The starting design is a nanobody of 122 residues, modelled against a largely helical DUF4259 domain-containing protein from a Myxococcales bacterium.

Target: MGVWGSGNLDSDGALDAVAERSGELIERIWTALQTSTSWEADESEHDELFVDLEWLLAADAGGCLSVWNMPPLAALEPVLAMWLEGWSAYYDGLAGPEFKAERRGVIDATFQRLRELSQRRDEQRAE

Starting nanobody: QVQLVESGGGLVQPGGSLRLSCAASGFTISSAIMGWYRQAPGKQRELVARFFNEDFTFYADSVKGRFTISGDNAKNTVYLQMNSLKPEDTAVYYCNALYLKSAGSRKADQYWGQGTQVTVSS

The two are predicted to dock like this:
Amino acid sequence: MGVWGSGNLDSDGALDAVAERSGELIERIWTALQTSTSWEADESEHDELFVDLEWLLAADAGGCLSVWNMPPLAALEPVLAMWLEGWSAYYDGLAGPEFKAERRGVIDATFQRLRELSQRRDEQRAE
Amino acid sequence: QVQLVESGGGLVQPGGSLRLSCAASGFTISSAIMGWYRQAPGKQRELVARFFNEDFTFYADSVKGRFTISGDNAKNTVYLQMNSLKPEDTAVYYCNALYLKSAGSRKADQYWGQGTQVTVSS
């Protein structure tokens, strides 16, 4: 049965589209996290990464995200650690360490929510 | 104690194939993200392929469909099968390992091999 309710996501076609779009967004984020090898004091080259992360997290909150294609948590953690090491070594905090610390807090919170998606992916694949 | 030893490089004609090997010691490859990078003269080192646990692979667009990364946990060895080689694939290829230093840590260690030269020339 391809449709089971009147909601916008209450069909097989809608859920297939959710899965496809989730996978495309996840792949873009995962690629960016792994290929960020150039670090500058100005982090504007990462603006698109953080926009994509906001979209991912908003889609999850709205029930519009499939986590199936998230990286496993065991793969995500070392990638985030290396990304944060690069960021911390090169970001200058817009001439102030207080702003750098505030920005780091936002990034840490964002990455923690990303870890939770990978945890859910791991749980789903274990079943 | 961690050591990555690459082998299998060499001279090959365009359209040919090579298989690179990376023998790892000091850690278990199944607990790490294993990868291959390459660096051509005058260029920055670029990621070619990465692999975690057979379920998650990544390939640079320039090698998709031609290169395959794989692992053999029993030999603790990672491979890069390179087919349909082109002159632009000429580079030193480096094995790379990325893993957490200890269980529960959010600190990662990264290790590099010494590299193996691949030359594609007619």
């Amino acid at each position: 049965m391809g449709v089971w309710g009147s909601g916008n996501l209450d069909s097989d076609g809608a859920l297939d589209a959710v899965a496809e779009r989730s996978g495309e967004l996840i792949e873009r984020i995962w690629t960016a996290l792994q290929t960020s090898t150039s670090w500058e004091a100005d982090e504007s080259e990462h603006d698109e990464l953080f926009v994509d992360l906001e979209w991912l997290l908003a889609a999850d909150a709205g029930g519009c995200l499939s986590v199936w294609n998230m990286p496993p948590l065991a793969a995500l953690e070392p990638v985030l650690a290396m990304w944060l090491e690069g960021w911390s070594a090169y970001y200058d905090g817009l001439a102030g360490p207080e702003f750098k610390a505030e920005r780091r807090g936002v990034i840490d919170a964002t990455f923690q929510r990303l870890r939770e998606l990978s945890q859910r992916r791991d749980e789903q694949r274990a079943e | 104690q961690v050591q990555l030893v690459e082998s299998g490089g060499g001279l090959v004609q365009p359209g040919g194939s090579l298989r690179l090997s990376c023998a790892a010691s000091g850690f278990t490859i199944s607990s790490a993200i294993m990868g291959w990078y390459r660096q051509a003269p005058g260029k920055q080192r670029e990621l070619v392929a990465r692999f975690f646990n057979e379920d998650f692979t990544f390939y640079a667009d320039s090698v998709k469909g031609r290169f395959t990364i794989s692992g053999d946990n029993a030999k603790n060895t990672v491979y890069l099968q390179m087919n349909s080689l082109k002159p632009e694939d000429t580079a030193v290829y480096y094995c790379n390992a990325l893993y957490l230093k200890s269980a529960g840590s959010r600190k990662a260690d990264q290790y590099w091999g010494q590299g193996t030269q691949v030359t594609v020339s007619s």

Residues are numbered sequentially along each chain, without an antibody numbering scheme. The structures and binding effects described here all come from computation, not from measurement.

In CDR1, the nanobody's Ile33 rests on the target's Ala75 and Pro78. In CDR2, Arg50 hydrogen-bonds to Gln34, Phe52 covers Pro72, Ala74 and Ala75, Phe56 lies against Met70, Pro71, Pro72 and Arg121, and Phe58 meets Thr31 and Thr35. CDR3 follows the target helix spanning Glu77 to Met82 with Leu98, Leu100, Ala108 and Gln110, while its Arg106 hydrogen-bonds to Gln112. Each design is compared with the reference, the best so far, which at first is this one.

The first design combines F56L and L100Y, and is predicted to weaken binding greatly. Leucine removes the ring lying against the target's Met70 to Pro72 loop, while tyrosine brings extra bulk near Glu77 and Pro78. No reliable pose emerges, and either mutation could be responsible.

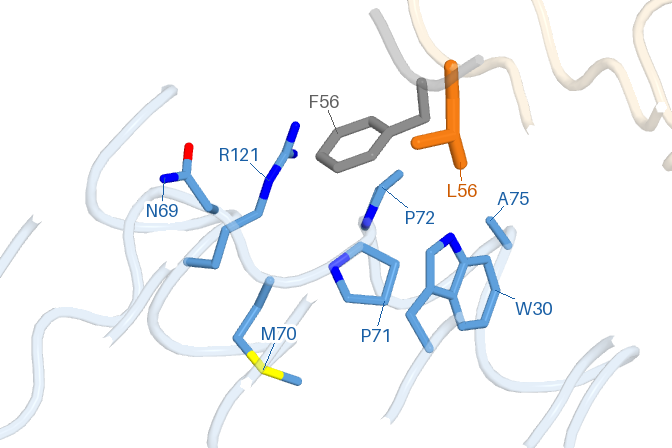
F56L near the target's Met70, Pro71, Pro72 and Arg121, with the old side chain gray, the new one orange and target residues blue. In every panel, a dashed line is a polar contact in that particular model; the description keeps to bonds found in a majority of the models.

Q110I, in CDR3, is expected to reduce affinity sharply. Gln110 leans on the target's Met82, so a hydrophobic replacement might seem suitable, yet the complex is no longer modelled with confidence. Isoleucine's branching near the backbone may fit the loop poorly.

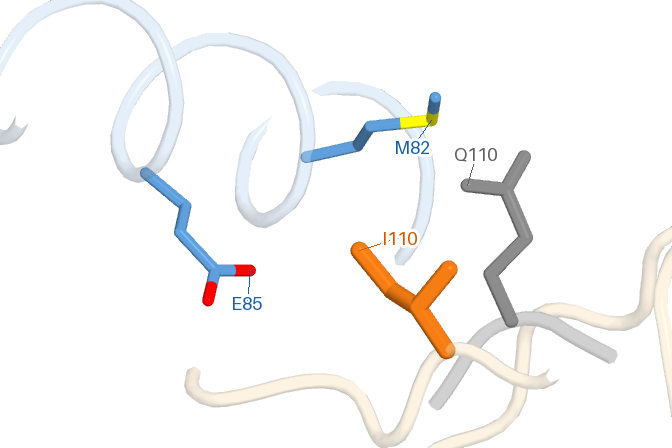
Q110I with the target's Met82 and Glu85.

Pairing F52I with F58T is predicted to weaken binding severely. CDR2 gives up two rings, one over the target's Pro72, Ala74 and Ala75 and one against Thr31 and Thr35. The smaller side chains may cover too little surface, but there is no dependable pose to inspect.

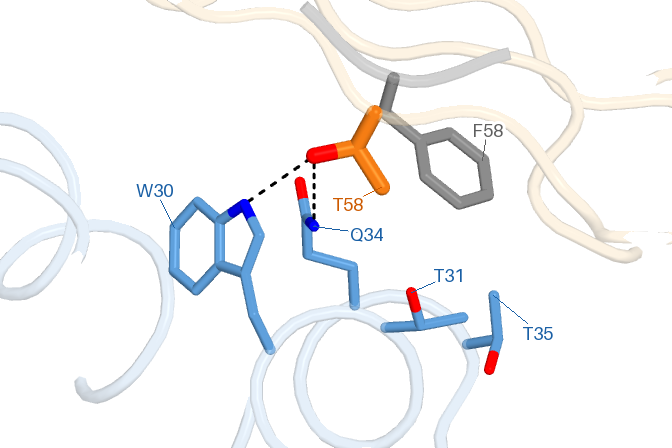
F58T beside the target's Thr31, Gln34 and Thr35.

With F58D, expected affinity is about the same. Aspartate exchanges the ring's packing for hydrogen bonds to the target's Trp30 and Gln34, while the nanobody's Arg106 loses its bond to Gln112. This site apparently accepts polar as well as nonpolar contacts. The starting design remains the reference.

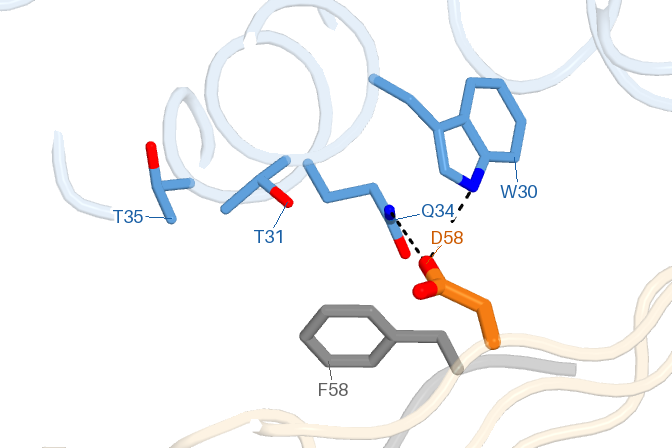
F58D with the target's Trp30, Thr31, Gln34 and Thr35.

L98A together with Q110N is expected to reduce affinity greatly. Both mutations shorten side chains that touch the target's Met82, and Leu98 also covers Pro78 and Val79. The modelled pose becomes uncertain, plausibly because this hydrophobic patch is left underfilled.

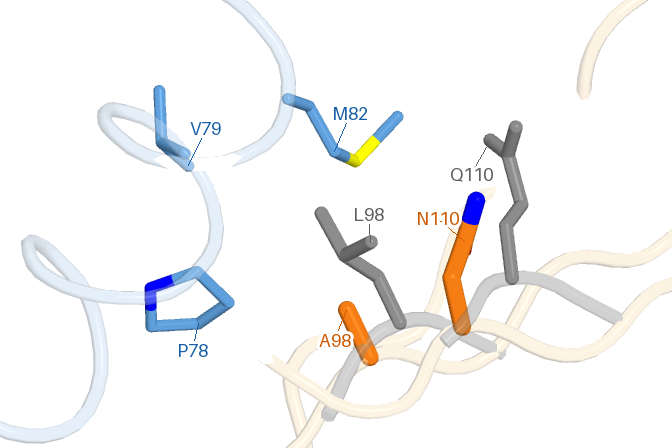
L98A and Q110N near the target's Pro78, Val79 and Met82.

Y99G is predicted to strengthen binding. Position 99 only grazes the target's Pro78, before and after. However, the nanobody's Ala108 moves from Pro78 to Ala81 and gains a backbone hydrogen bond to Glu85, suggesting that glycine lets CDR3 settle differently along the helix. This design becomes the reference.

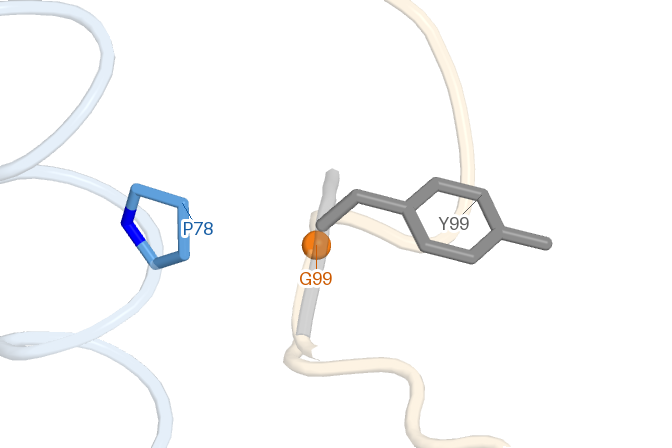
Y99G beside the target's Pro78.

Adding I33L and F52W is expected to enhance affinity substantially. Leu33 contacts the target's Trp30, where isoleucine faced Ala75 and Pro78, and Trp52 spreads a larger ring over the same Pro72, Ala74 and Ala75. Nearby, the nanobody's Asp55 gains a salt bridge and a backbone hydrogen bond with Arg121, and Phe58 shifts from Thr31 toward Glu27. The interface seems to have reseated, though this design cannot divide the credit. Both mutations enter the reference.

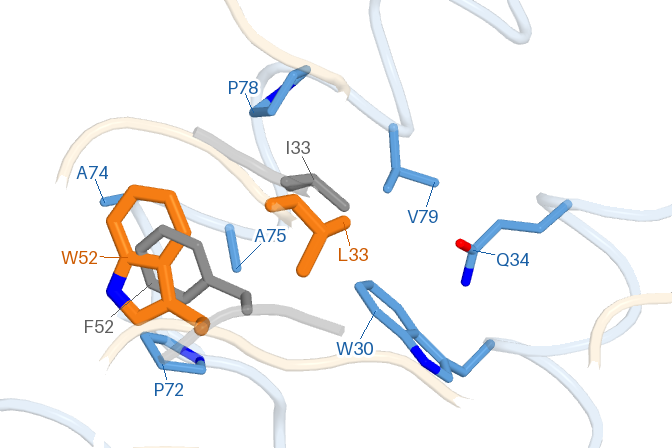
I33L and F52W with the target's Trp30, Pro72, Ala74, Ala75 and Pro78.

For W52N with D55A, the prediction is much weaker binding. Asparagine is a small, polar substitute for the ring on the proline and alanine patch, and alanine cannot form a salt bridge with the target's Arg121. No convincing pose is found, and either loss might account for that.

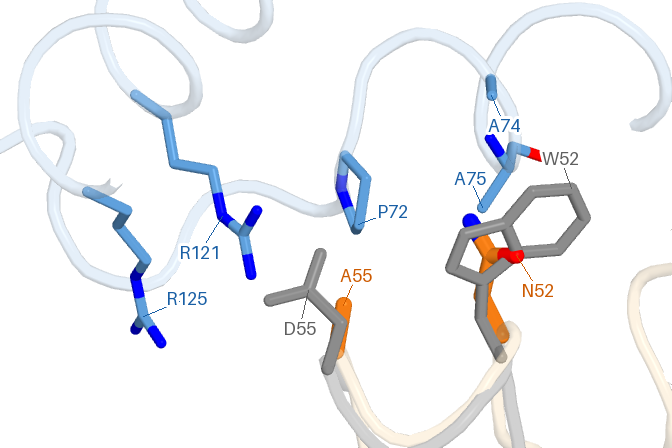
W52N and D55A, laid onto the earlier design's pose, near the target's Pro72, Ala74, Ala75 and Arg121.

F58M plus Q110F is expected to reduce affinity by a wide margin. Met58 keeps the contact with the target's Trp30 but not with Glu27, and the nanobody's Asp55 loses its backbone bond to Arg121. Phe110 only brushes Met82, as glutamine does in this reference. These modest changes do not fully explain so large a drop.

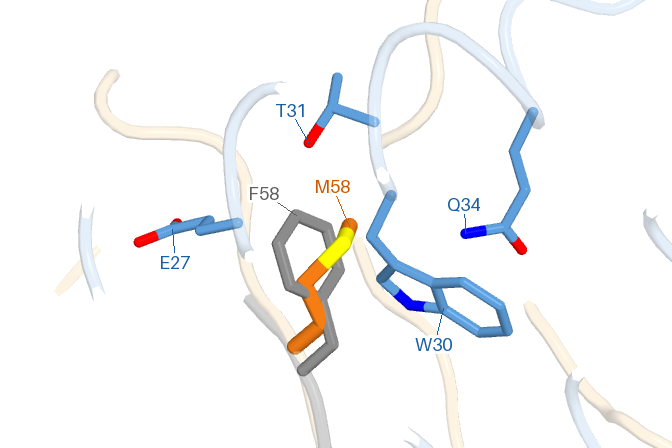
F58M with the target's Glu27 and Trp30.

A32Y, in CDR1, is predicted to strengthen binding. Neither alanine nor tyrosine touches the target consistently, so contacts offer no explanation. The ring might steady the loop next to Leu33, but that is conjecture. Tyr32 joins the reference.

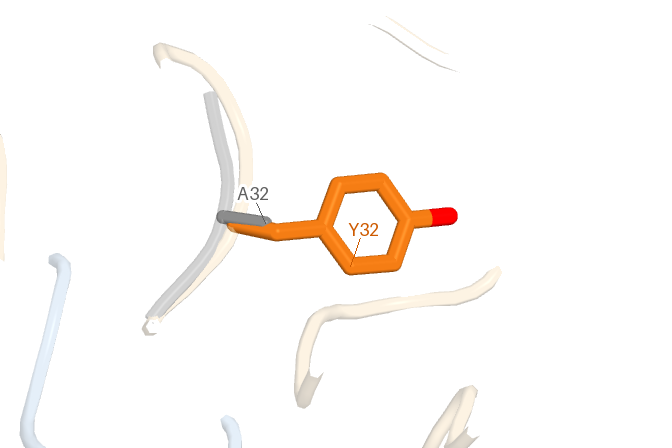
A32Y, with no target residue close enough to be drawn.

The reversion L33I is expected to reduce affinity steeply. Isoleucine leaves the target's Trp30 and returns to Ala75 and Pro78. The nanobody's Arg50 also loses Trp30, Asp55 loses both links to Arg121, and Phe58 slides back to Thr31. Because Trp52 is still present, this isolates position 33: the two isomers are similarly hydrophobic, so leucine's shape appears to hold the reference arrangement.

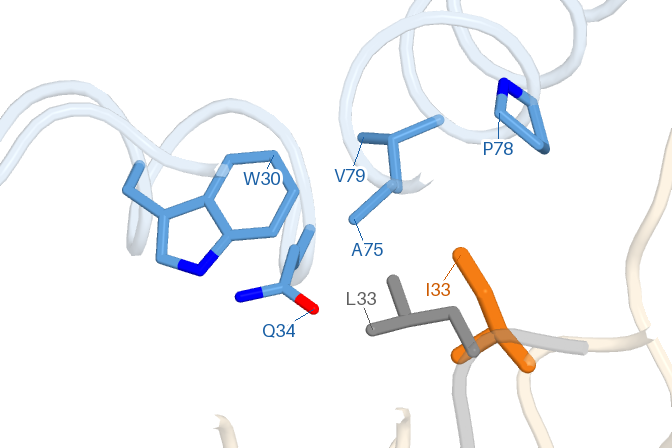
L33I among the target's Trp30, Ala75 and Pro78.

Combining L33Q and F56Y is predicted to weaken binding. Gln33 packs against the target's Ala75 and hydrogen-bonds to its backbone, while Tyr56 stays on Pro71 and Pro72. Both positions let go of Trp30, as does Arg50, and Asp55 parts from Arg121. The new hydrogen bond apparently cannot make up for these losses.

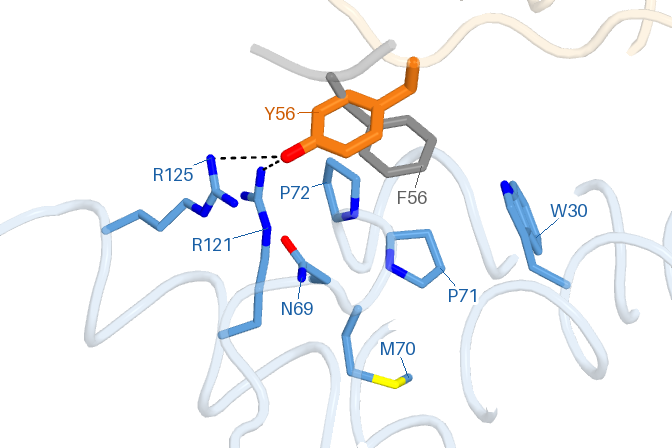
F56Y with the target's Trp30, Pro71, Pro72 and Arg121.

A design carrying F56Y and L98I is expected to reduce affinity. Tyr56 keeps phenylalanine's packing and adds a hydrogen bond to the target's Trp30, while Ile98 retains Pro78 and Met82 but misses Val79. The nanobody's Arg50 loses Trp30, and Asp55 loses its backbone bond to Arg121.

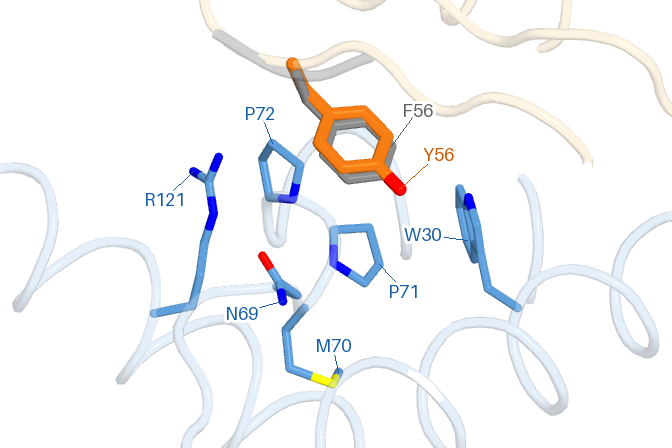
F56Y near the target's Trp30, Pro71 and Pro72.

On its own, F56Y is also predicted to weaken binding. The hydrogen bond to the target's Trp30 forms again, but Arg50 no longer packs there and the salt bridge from Asp55 to Arg121 disappears. Making room for the hydroxyl may disturb its neighbors. This mutation could account for the previous result, leaving the effect of L98I unclear.

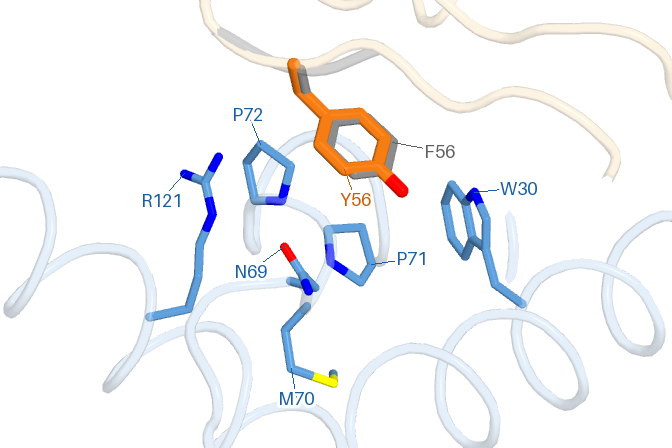
F56Y alone, with the target's Trp30, Pro71, Pro72 and Arg121.

G99M is expected to reduce affinity markedly. Methionine hardly touches the target's Pro78, yet Leu33 and Arg50 both lose Trp30, and Asp55 loses its backbone bond to Arg121. Glycine has now outperformed both tyrosine and methionine, which suggests that this position needs backbone freedom or empty space.

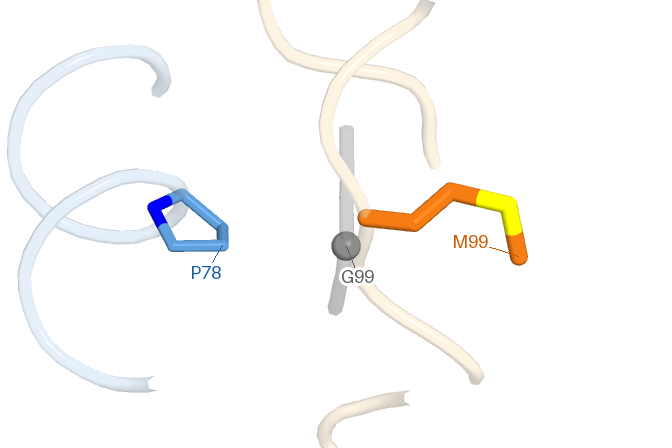
G99M next to the target's Pro78.

R106N leaves predicted binding essentially unchanged. Arg106 forms a salt bridge with the target's Glu77 but also lies against the positively charged Arg115. Asparagine gives up both and only skims Ala81 and Glu85, so the lost attraction and relieved repulsion may cancel. The reference keeps arginine.

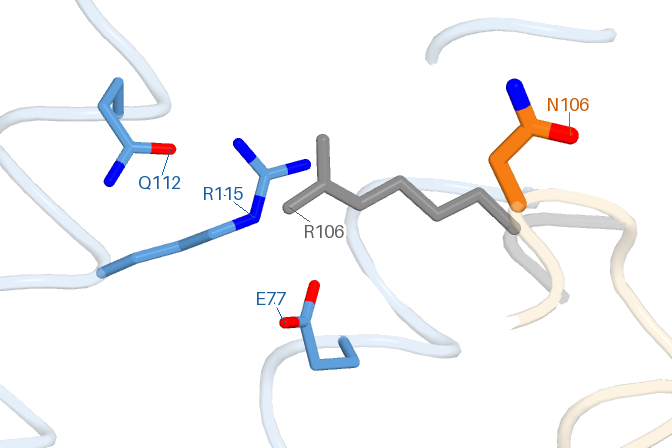
R106N with the target's Glu77, Gln112 and Arg115.

R50Y is predicted to weaken binding drastically. Arg50 packs against the target's Trp30 and hydrogen-bonds to Gln34, a double role suited to a long, flexible chain with a polar tip. A rigid ring probably cannot do the same, and no trustworthy pose results.

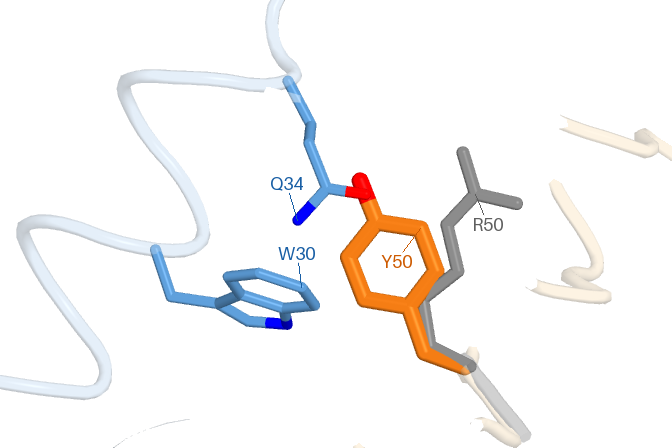
R50Y, laid onto the earlier design's pose, beside the target's Trp30 and Gln34.

The best design overall carries A32Y, I33L, F52W and Y99G. Its interface is modelled with confidence, and it is expected to bind much more strongly than the starting nanobody.

Best design: QVQLVESGGGLVQPGGSLRLSCAASGFTISSYLMGWYRQAPGKQRELVARFWNEDFTFYADSVKGRFTISGDNAKNTVYLQMNSLKPEDTAVYYCNALGLKSAGSRKADQYWGQGTQVTVSS

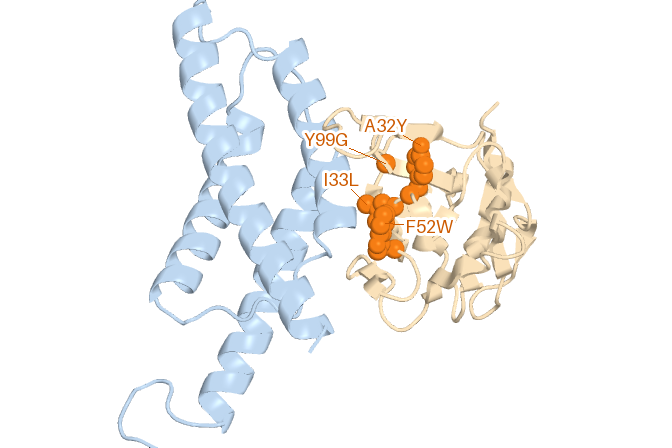
The whole final complex, with the target pale blue, the nanobody pale orange and side chains that differ from the start as orange spheres.

The predictions favor a binder that surrounds the target's Trp30 with Leu33, Arg50, Phe56 and Phe58, with Arg50 also bonding to Gln34. They favor a large aromatic residue at position 52 over Pro72, Ala74 and Ala75, and an acidic Asp55 facing Arg121, although neither is tested alone. In CDR3, the preferred arrangement puts Leu98 and Leu100 along the helix around Pro78, with glycine between them and Ala108's backbone bonded to Glu85. Tyr32 is favored without a steady contact, and the framework adds a hydrogen bond from Tyr37 to the target's Gln34 backbone and a salt bridge from Lys64 to Glu27.

Position 106 tolerates asparagine, and position 58 tolerates aspartate, at least in the starting design. The predictions argue against isoleucine at 33, tyrosine at 50 or 56 and bulky residues at 99, and every design that replaces Gln110 fares much worse. On this surface, they reward preserving the packing around Trp30 and the links to Arg121 over adding a hydrogen bond at their expense.